Design review of an antibody Fv against bacterial ribonuclease VapC

A loop proline, lying beside a largely nonpolar patch of helical residues, is the most distinctive feature of this site on the bacterial ribonuclease VapC. All structures and outcomes here were computed rather than measured, with changes in binding reflecting how a structure prediction model scored each mutant's interface.

Target sequence: MAVLIDTSILIAYERGQLDIATHVVGREAEGFSLSVISASELLHGVQRAADAAIQARRLAFVEAILARFPVLEIDLEVTRTHAILWSNLAQRGEMIGVHDSWIAATCIAHGLTLVTANIREFDRVPGLQLENWSRP

Starting Fv: VH: QVQLQQPGAEVVKPGASVRLSCKASGYTFTTYDLNWVKQRPGQGLEWIGNILTLYGLTNHNEKFKSKATLTADTSSSTAYMQLSSLTSDDSAVYYCARDRPSQRAMAYWGQGTTLTVSS VL: DVQMTQSPASLSVSVGETVTITCRASENIYDNLAWYQQKQGKSPQLLVYAASKLAAGVPSRFSGSGSGTQYSLKINSLQSEDFGSYYCQHYGTRTLTFGSGTKLEIK

Predicted structure:
């Protein structure tokens, strides 16, 4: 397991702005995963849909994603890493979003590279390797 | 300015252990990872491993996982690599190197420690 | 693990010539590639990161390019201080891998 895909990438994929398959071909042995935090964010997006047709479409997409990729849970090892990370960012006055801090801690604890569209937020996180699948 | 200070040379006997040091200055020690790199005479660069200094977590080249132990002392801003069961194959220059933000490219290098394993 | 194939192993060239050194990865590395210069008896120095971004203080005659599995370092109008060894390095996974190196010698 080498890569963790952030919610921002999955949203871009849903919108047709990115094709995940083009980035996975040739890297199948590395492995790709999601954080349980990203799963939660996607499922919340289903619940916030403006009408039933939109909700059904989002649910179908989200369930397909959750079936396709392993979802990494937050265990004690991730939790210990998060406590250190959070305290460091707080002491520097450089806080990031709560959800993003858990995604970062998951990557750091498991030695994963984070793929995200939100480079600026994650760039200040010590020990985090980023990969940008950005498109023009 | 960013500096990584390493002893110039170490001479040790076969079968012994040695602990190499890398003292960092000019930046906040816990913000960046530190890497260790081996270079035998006339040969290329080999990555040994790194330490994520904030967390104390380590990653190793599998070749060196049983040979090298990586640690850090945040109070002294010093990283250490202990090499065990030394043989003549361990005679090399050993560099420490600091990464860039969000990239594991090695932007700053120590001067290297020349380790000689000799009877 | 990602395997890096660097070529050529050595070059003998004159000042003023243009040089290209290549690295091929065993899989797509998403521009997670660095280039280093090492002069004899000295520590390596970072030239390029993210495949194409010049490190601070590196002369513009150096350029990195490529994508996917194929990457290159180009040195335009070679100068006497450019002789030495050059290494590519992949850094996109938990472990890091150097290429075997290219020795650039004066003709």
């Amino acid at each position: 397991m080498a890569v963790l895909i952030d919610t921002s990438i999955l949203i871009a994929y849903e919108r047709g702005q990115l094709d995940i398959a083009t980035h996975v071909v040739g890297r199948e042995a590395e492995g790709f995963s999601l954080s349980v935090i990203s799963a939660s964010e996607l499922l919340h997006g289903v619940q916030r849909a403006a009408d039933a047709a939109i909700q059904a479409r989002r649910l179908a997409f989200v369930e397909a994603i959750l079936a396709r990729f392993p979802v990494l849970e937050i265990d004690l090892e991730v939790t210990r890493t998060h406590a250190i990370l959070w305290s460091n960012l707080a002491q520097r006055g450089e806080m990031i979003g709560v959800h993003d801090s858990w995604i970062a801690a998951t990557c750091i604890a498991h030695g994963l590279t984070l793929v995200t569209a939100n480079i600026r937020e994650f760039d200040r996180v010590p020990g985090l390797q980023l990969e940008n699948w950005s498109r023009p | 300015q960013v500096q990584l200070q390493q002893p110039g040379a170490e001479v040790v006997k076969p079968g012994a252990s040695v602990r190499l040091s890398c003292k960092a200055s000019g930046y906040t020690f816990t913000t960046y990872d530190l890497n260790w790199v081996k270079q035998r005479p006339g040969q290329g660069l080999e990555w040994i491993g790194n330490i994520l200094t904030l967390y104390g977590l380590t990653n190793h080249n599998e070749k060196f996982k049983s040979k090298a132990t990586l640690t850090a002392d945040t109070s002294s801003s010093t990283a250490y690599m202990q090499l065990s069961s030394l043989t003549s194959d361990d005679s090399a220059v050993y560099y420490c190197a600091r990464d860039r933000p969000s990239q594991r490219a090695m932007a700053y290098w120590g001067q290297g420690t020349t380790l000689t394993v000799s009877s | 693990d990602v395997q890096m194939t660097q070529s050529p192993a050595s070059l003998s060239v004159s000042v003023g010539e243009t040089v290209t050194i290549t690295c091929r990865a065993s899989e797509n590395i998403y521009d997670n590639l660095a280039w280093y210069q090492q002069k004899q008896g000295k520590s390596p120095q970072l030239l390029v990161y993210a495949a194409s971004k010049l490190a601070a203080g590196v002369p513009s005659r150096f350029s990195g390019s490529g994508s996917g599995t194929q990457y290159s370092l180009k040195i335009n109008s070679l100068q006497s201080e450019d002789f030495g060894s050059y290494y590519c390095q992949h850094y996109g996974t938990r472990t890091l891998t150097f290429g075997s190196g290219t020795k650039l010698e004066i003709k």

HC and LC mark the antibody's heavy and light chains, residues without either label belong to VapC, and numbering is sequential along each chain.

In the starting model, the first baseline, HC Y55 lay against T81, I84, L85, I108 and that proline, P126, and hydrogen-bonded to the proline's backbone. HC L54 and HC L57 flanked it in CDR-H2. CDR-H3 ran along D123, Q129 and L130, while LC Y30 rested on H23 and R27.

1. HC D33S/L52Y/L57Q/R104Q was predicted to destabilize the complex greatly. In the baseline, HC L52 had covered G127, which HC D33 only grazed, while HC L57 had met I108 and HC R104 had lain along Q129. The mutant could not be placed reliably, so its contacts offered no way to apportion the loss.

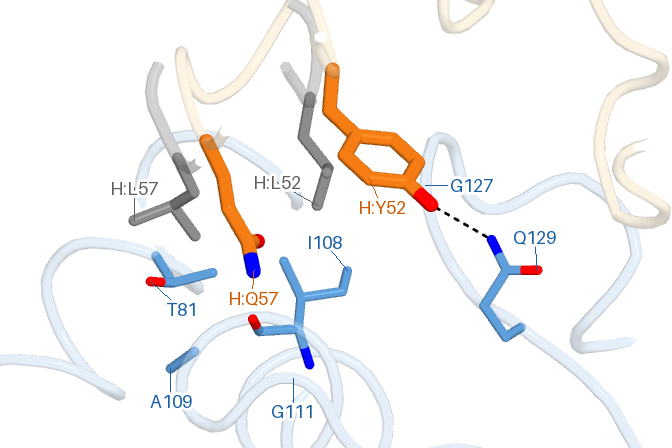
HC L57Q and HC L52Y near target I108, G127 and Q129, with old side chains in gray, new ones in orange and target residues in blue. Dashes in these pictures mark polar contacts in a single prediction; the description keeps to bonds found in a majority of the models.

2. HC L52R/Y55G was far inferior by the score. Glycine removed the ring that had spanned the patch between T81 and P126, along with its hydrogen bond, and arginine put a charge where leucine had touched G127. Either could plausibly disrupt a nonpolar contact, but no dependable binding geometry emerged to show how.

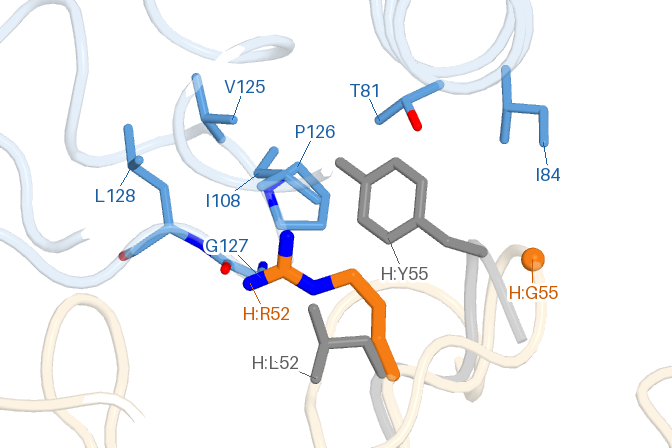
HC Y55G and HC L52R, overlaid on the baseline pose, near target T81, I84, P126 and G127.

3. HC S102H with LC R94K was predicted to stabilize the complex and became the baseline. Histidine kept serine's hydrogen bond to D123 and its backbone pairing with L130. It also pressed against D123 and bonded to the backbones of D123 and L128, as suits a ring with two polar nitrogens. LC K94 gave up a bond to the H110 backbone and settled on G111. Nearby, Q129 exchanged a bond with LC N32 for one with the HC Q103 backbone. The richer contacts suggested a role for histidine, though neither change was tested alone.

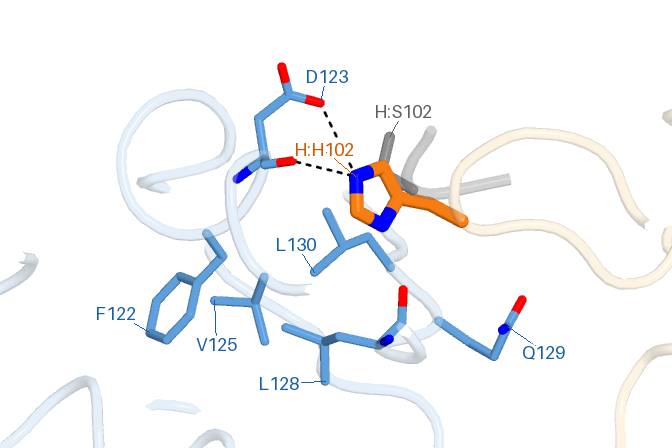
HC S102H beside target D123, L128 and L130.

4. HC H102G with LC K94R scored as far inferior to the new baseline. Glycine retained only the backbone pairing with L130, and Q129 switched back to LC N32. The restored arginine bonded to the backbones of A109 and H110. Backbone pairing alone therefore seemed insufficient at HC 102, although the LC reversion may have shared in the loss.

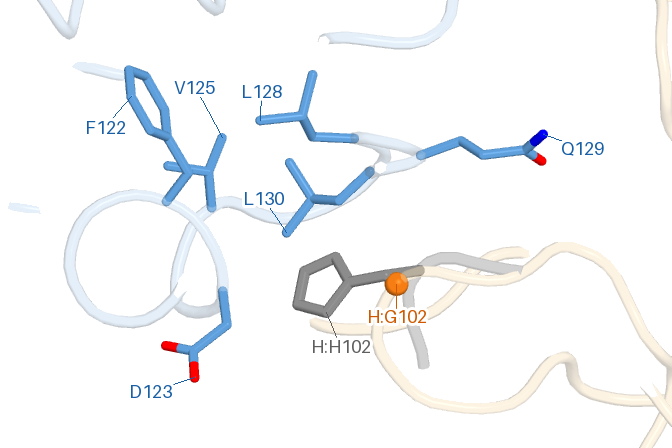
HC H102G beside target D123, Q129 and L130.

5. HC T30M with LC Y30F left predicted stability essentially unchanged and was not kept. HC M30 brushed N88 and P126, as threonine had. LC F30 left the tyrosine's contact with R27 for a mostly hydrophobic surface formed by A2, V3, G31, F32 and W133, and HC Q103 gained a bond to the L130 backbone. These broader contacts brought no evident benefit.

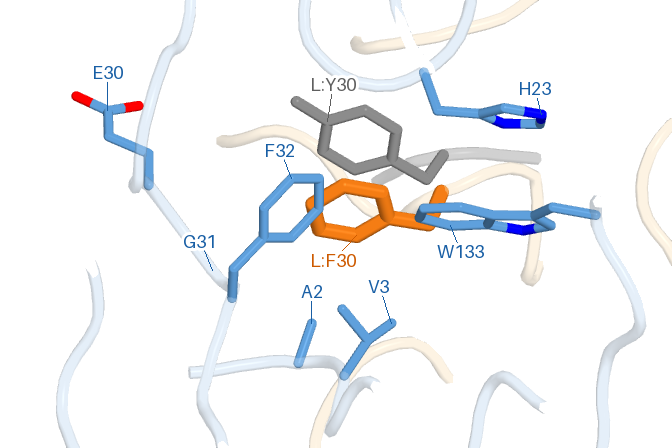
LC Y30F, with the earlier binder overlaid on the new pose, near target A2, V3, F32 and W133.

6. HC Y55R with LC Y30M was predicted to be strongly destabilizing. The tyrosines had occupied the P126 patch and leaned on R27, respectively, and the model found no convincing placement without them. A flexible, charged arginine was probably a poor match for I84, L85 and I108, but its effect was not separated from methionine's.

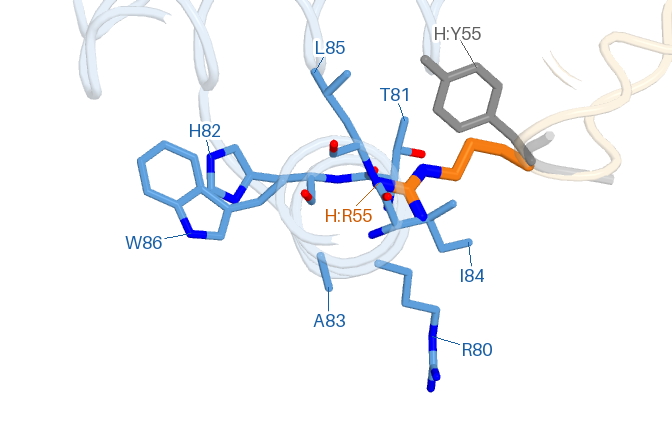
HC Y55R, overlaid on the baseline pose, near target T81, I84 and L85.

7. HC L52R/Y55G/L57D with LC I29V was much inferior by the score. The HC changes stripped away the tyrosine ring and put charges in place of leucines near I108, presumably dismantling the hydrophobic contact. LC I29 had made no consistent contact with VapC. The mutant's position was too uncertain to interpret.

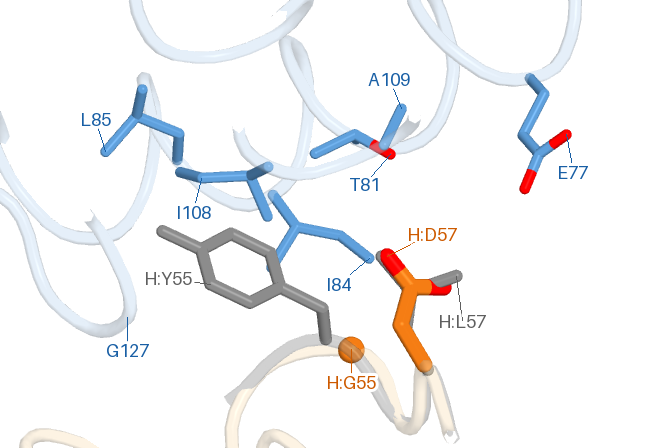
HC Y55G and HC L57D, overlaid on the baseline pose, near target T81, I84 and I108.

8. HC T31D/P101K was superior by the score, and both changes were carried forward. HC T31 had only skimmed P126 and G127, whereas aspartate formed a salt bridge with R92. HC P101 had lacked a steady partner, whereas lysine paired with the D123 carboxylate and bonded to that residue's backbone. Matching the target's charges from underused positions probably explained the gain.

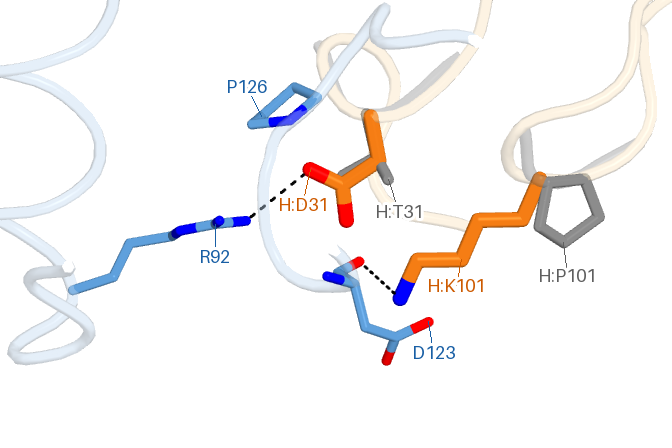
HC T31D and HC P101K with target R92, D123 and P126.

9. HC L57I/D99T with LC Y30E/G92F was predicted to stabilize the complex further and replaced the baseline. Where tyrosine had rested on G26 and R27, LC E30 made a salt bridge with R27 and a hydrogen bond to H23. LC F92 laid a ring over the nonpolar A2 and V3, where glycine had offered little. LC N28 also engaged R27, and LC N32 bonded to E131. HC I57 kept the I108 contact, and HC T99 lost a marginal one with Q129. The new contacts pointed to the LC, without isolating any one change.

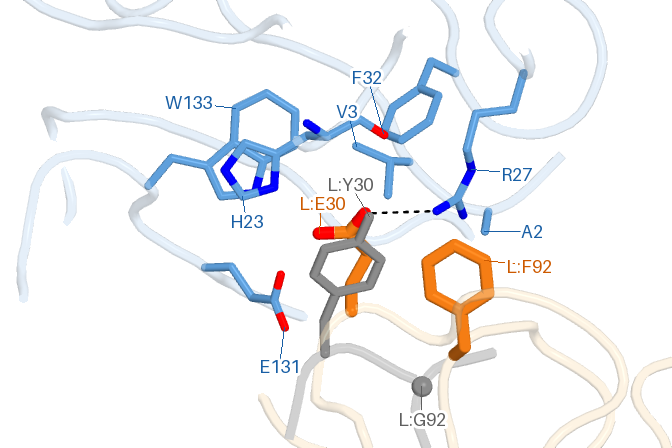
LC Y30E and LC G92F with target A2, V3, H23 and R27.

10. HC L52F/Y55F with LC N32H/F92Y came out far inferior by the score. HC F55 still met the helical residues but lost both the hydrogen bond and the packing at P126, while HC F52 remained peripheral. LC H32 preserved the E131 bond, but LC Y92 lost V3 and LC E30 no longer rested against H23. Disengagement from P126 was one plausible cause, alongside the looser LC contacts.

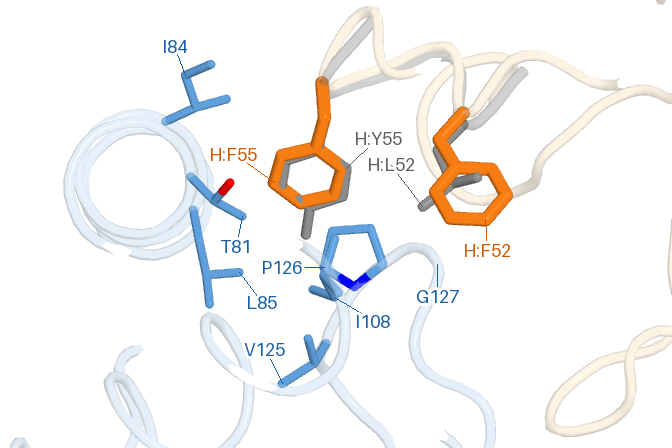
HC Y55F and HC L52F near target I84, I108, P126 and G127.

11. For HC D31S/L54N/H102F with LC N28D, the prediction was a large destabilization. The changes removed the charge facing R92, made the residue against I84, N88 and P126 polar, and altered a partner of R27. Phenylalanine also lacked the nitrogens for histidine's side-chain hydrogen bonds. With no trustworthy model of the complex, the cause remained unresolved.

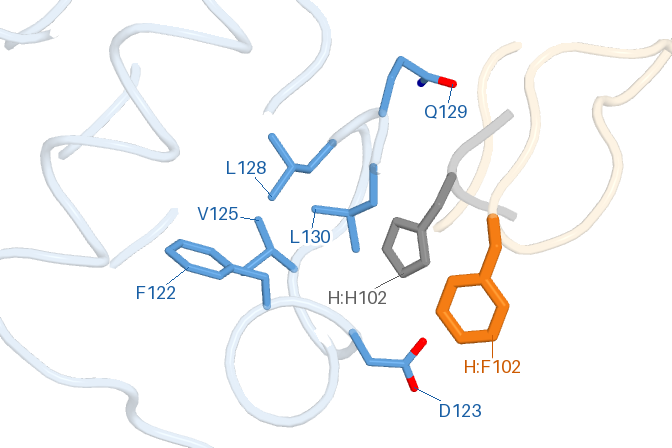
HC H102F, overlaid on the baseline pose, near target D123, L128 and L130.

12. HC Y55M/I57M/K101Y with LC T93Y was far inferior to the baseline by the score. Its new contacts could not be established. LC T93 had only grazed A2, and HC K101 had by then kept just a faint contact with D123. Suspicion thus fell more on CDR-H2, where flexible methionines may have supplied hydrophobicity without the shapes of tyrosine and isoleucine.

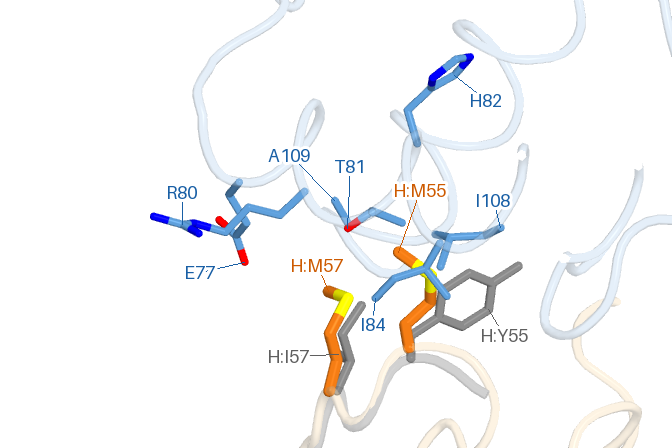
HC Y55M and HC I57M, overlaid on the baseline pose, near target T81, I84 and I108.

13. HC Y55S with LC N32K was predicted to destabilize the complex severely. Serine retained a hydroxyl but was presumably too short to cover the patch and reach P126 as tyrosine had. Lysine replaced the asparagine bonded to E131, and the docking was too uncertain to show whether a salt bridge could form.

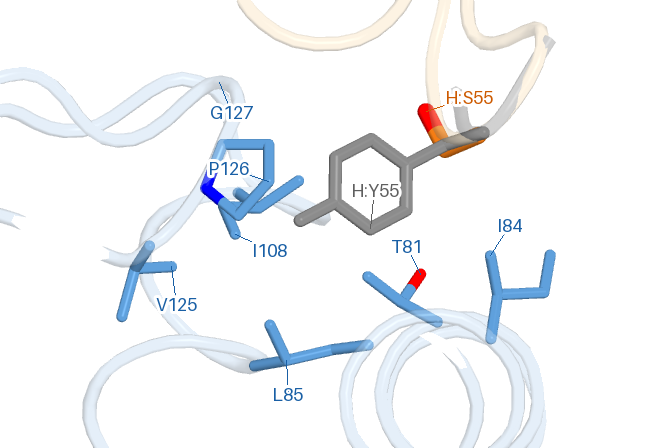
HC Y55S, overlaid on the baseline pose, near target I84, L85, I108 and P126.

14. HC D31S/D33S/L52Q with LC N28M was inferior by the score. HC S31 traded the R92 salt bridge for a backbone hydrogen bond with G127, and LC M28 lost hold of R27. HC S33 shed only glancing contacts, and HC Q52 stayed as peripheral as leucine. The lost contacts with the two target arginines were the likeliest explanation.

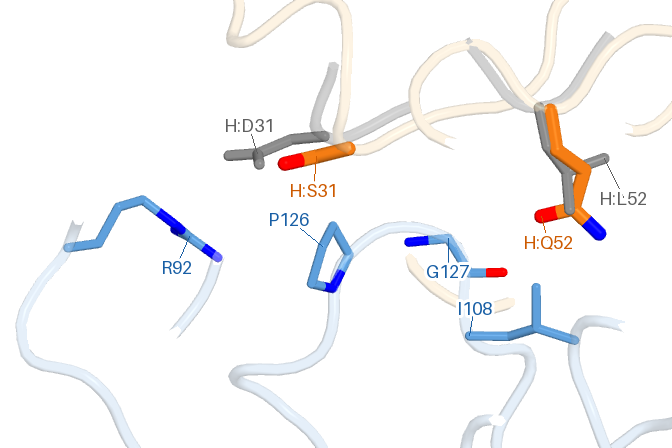
HC D31S and HC L52Q with target R92, I108, P126 and G127.

15. HC D31N/Y55W was predicted to destabilize the complex sharply. Neutral asparagine lost the R92 salt bridge. Tryptophan kept the helical contacts and the bond to the P126 backbone but no longer sat against the proline, while HC H102 gained contact with L128. The missing charge, the larger ring's fit, or both may have been responsible.

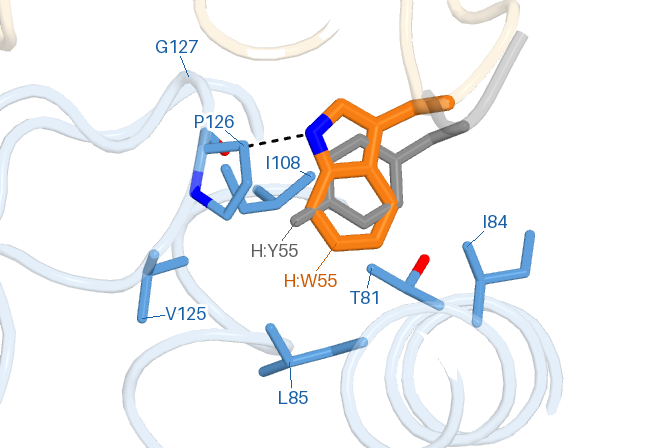
HC Y55W near target T81, I84, L85, I108 and P126.

The best design was mutant 9, far superior to the starting Fv by the score and with a confidently predicted interface. It carried HC T31D/L57I/D99T/P101K/S102H and LC Y30E/G92F/R94K.

Final Fv: VH: QVQLQQPGAEVVKPGASVRLSCKASGYTFTDYDLNWVKQRPGQGLEWIGNILTLYGITNHNEKFKSKATLTADTSSSTAYMQLSSLTSDDSAVYYCARTRKHQRAMAYWGQGTTLTVSS VL: DVQMTQSPASLSVSVGETVTITCRASENIEDNLAWYQQKQGKSPQLLVYAASKLAAGVPSRFSGSGSGTQYSLKINSLQSEDFGSYYCQHYFTKTLTFGSGTKLEIK

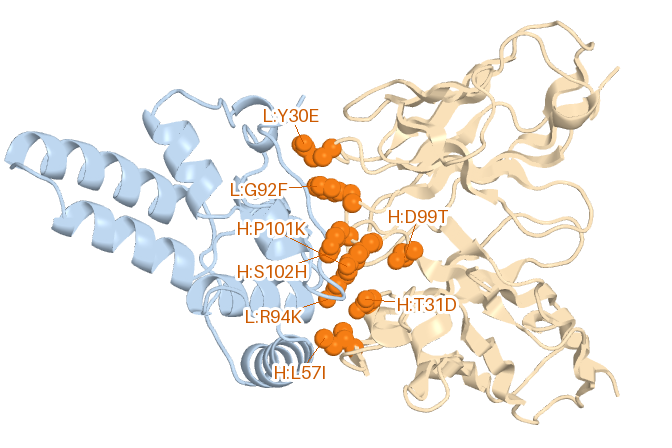
The final complex, with VapC in pale blue, the Fv in pale orange and side chains that differ from the start as orange spheres.

The predictions favored a binder anchored by tyrosine at HC 55, covering the helical patch while both touching and hydrogen-bonding to P126, with aliphatic neighbors at HC 54 and HC 57. They also favored histidine at HC 102 against D123 and L130, acidic residues at HC 31 and LC 30 facing R92 and R27, and phenylalanine at LC 92 over A2 and V3. Lysine at HC 101 was less well supported because its salt bridge faded. Every mutant combined changes, so these preferences remained inferences. The predictions argued against replacing HC Y55, even with another aromatic residue, making its hydrophobic neighbors polar, removing the hydrogen-bonding side chain at HC 102, or neutralizing HC D31.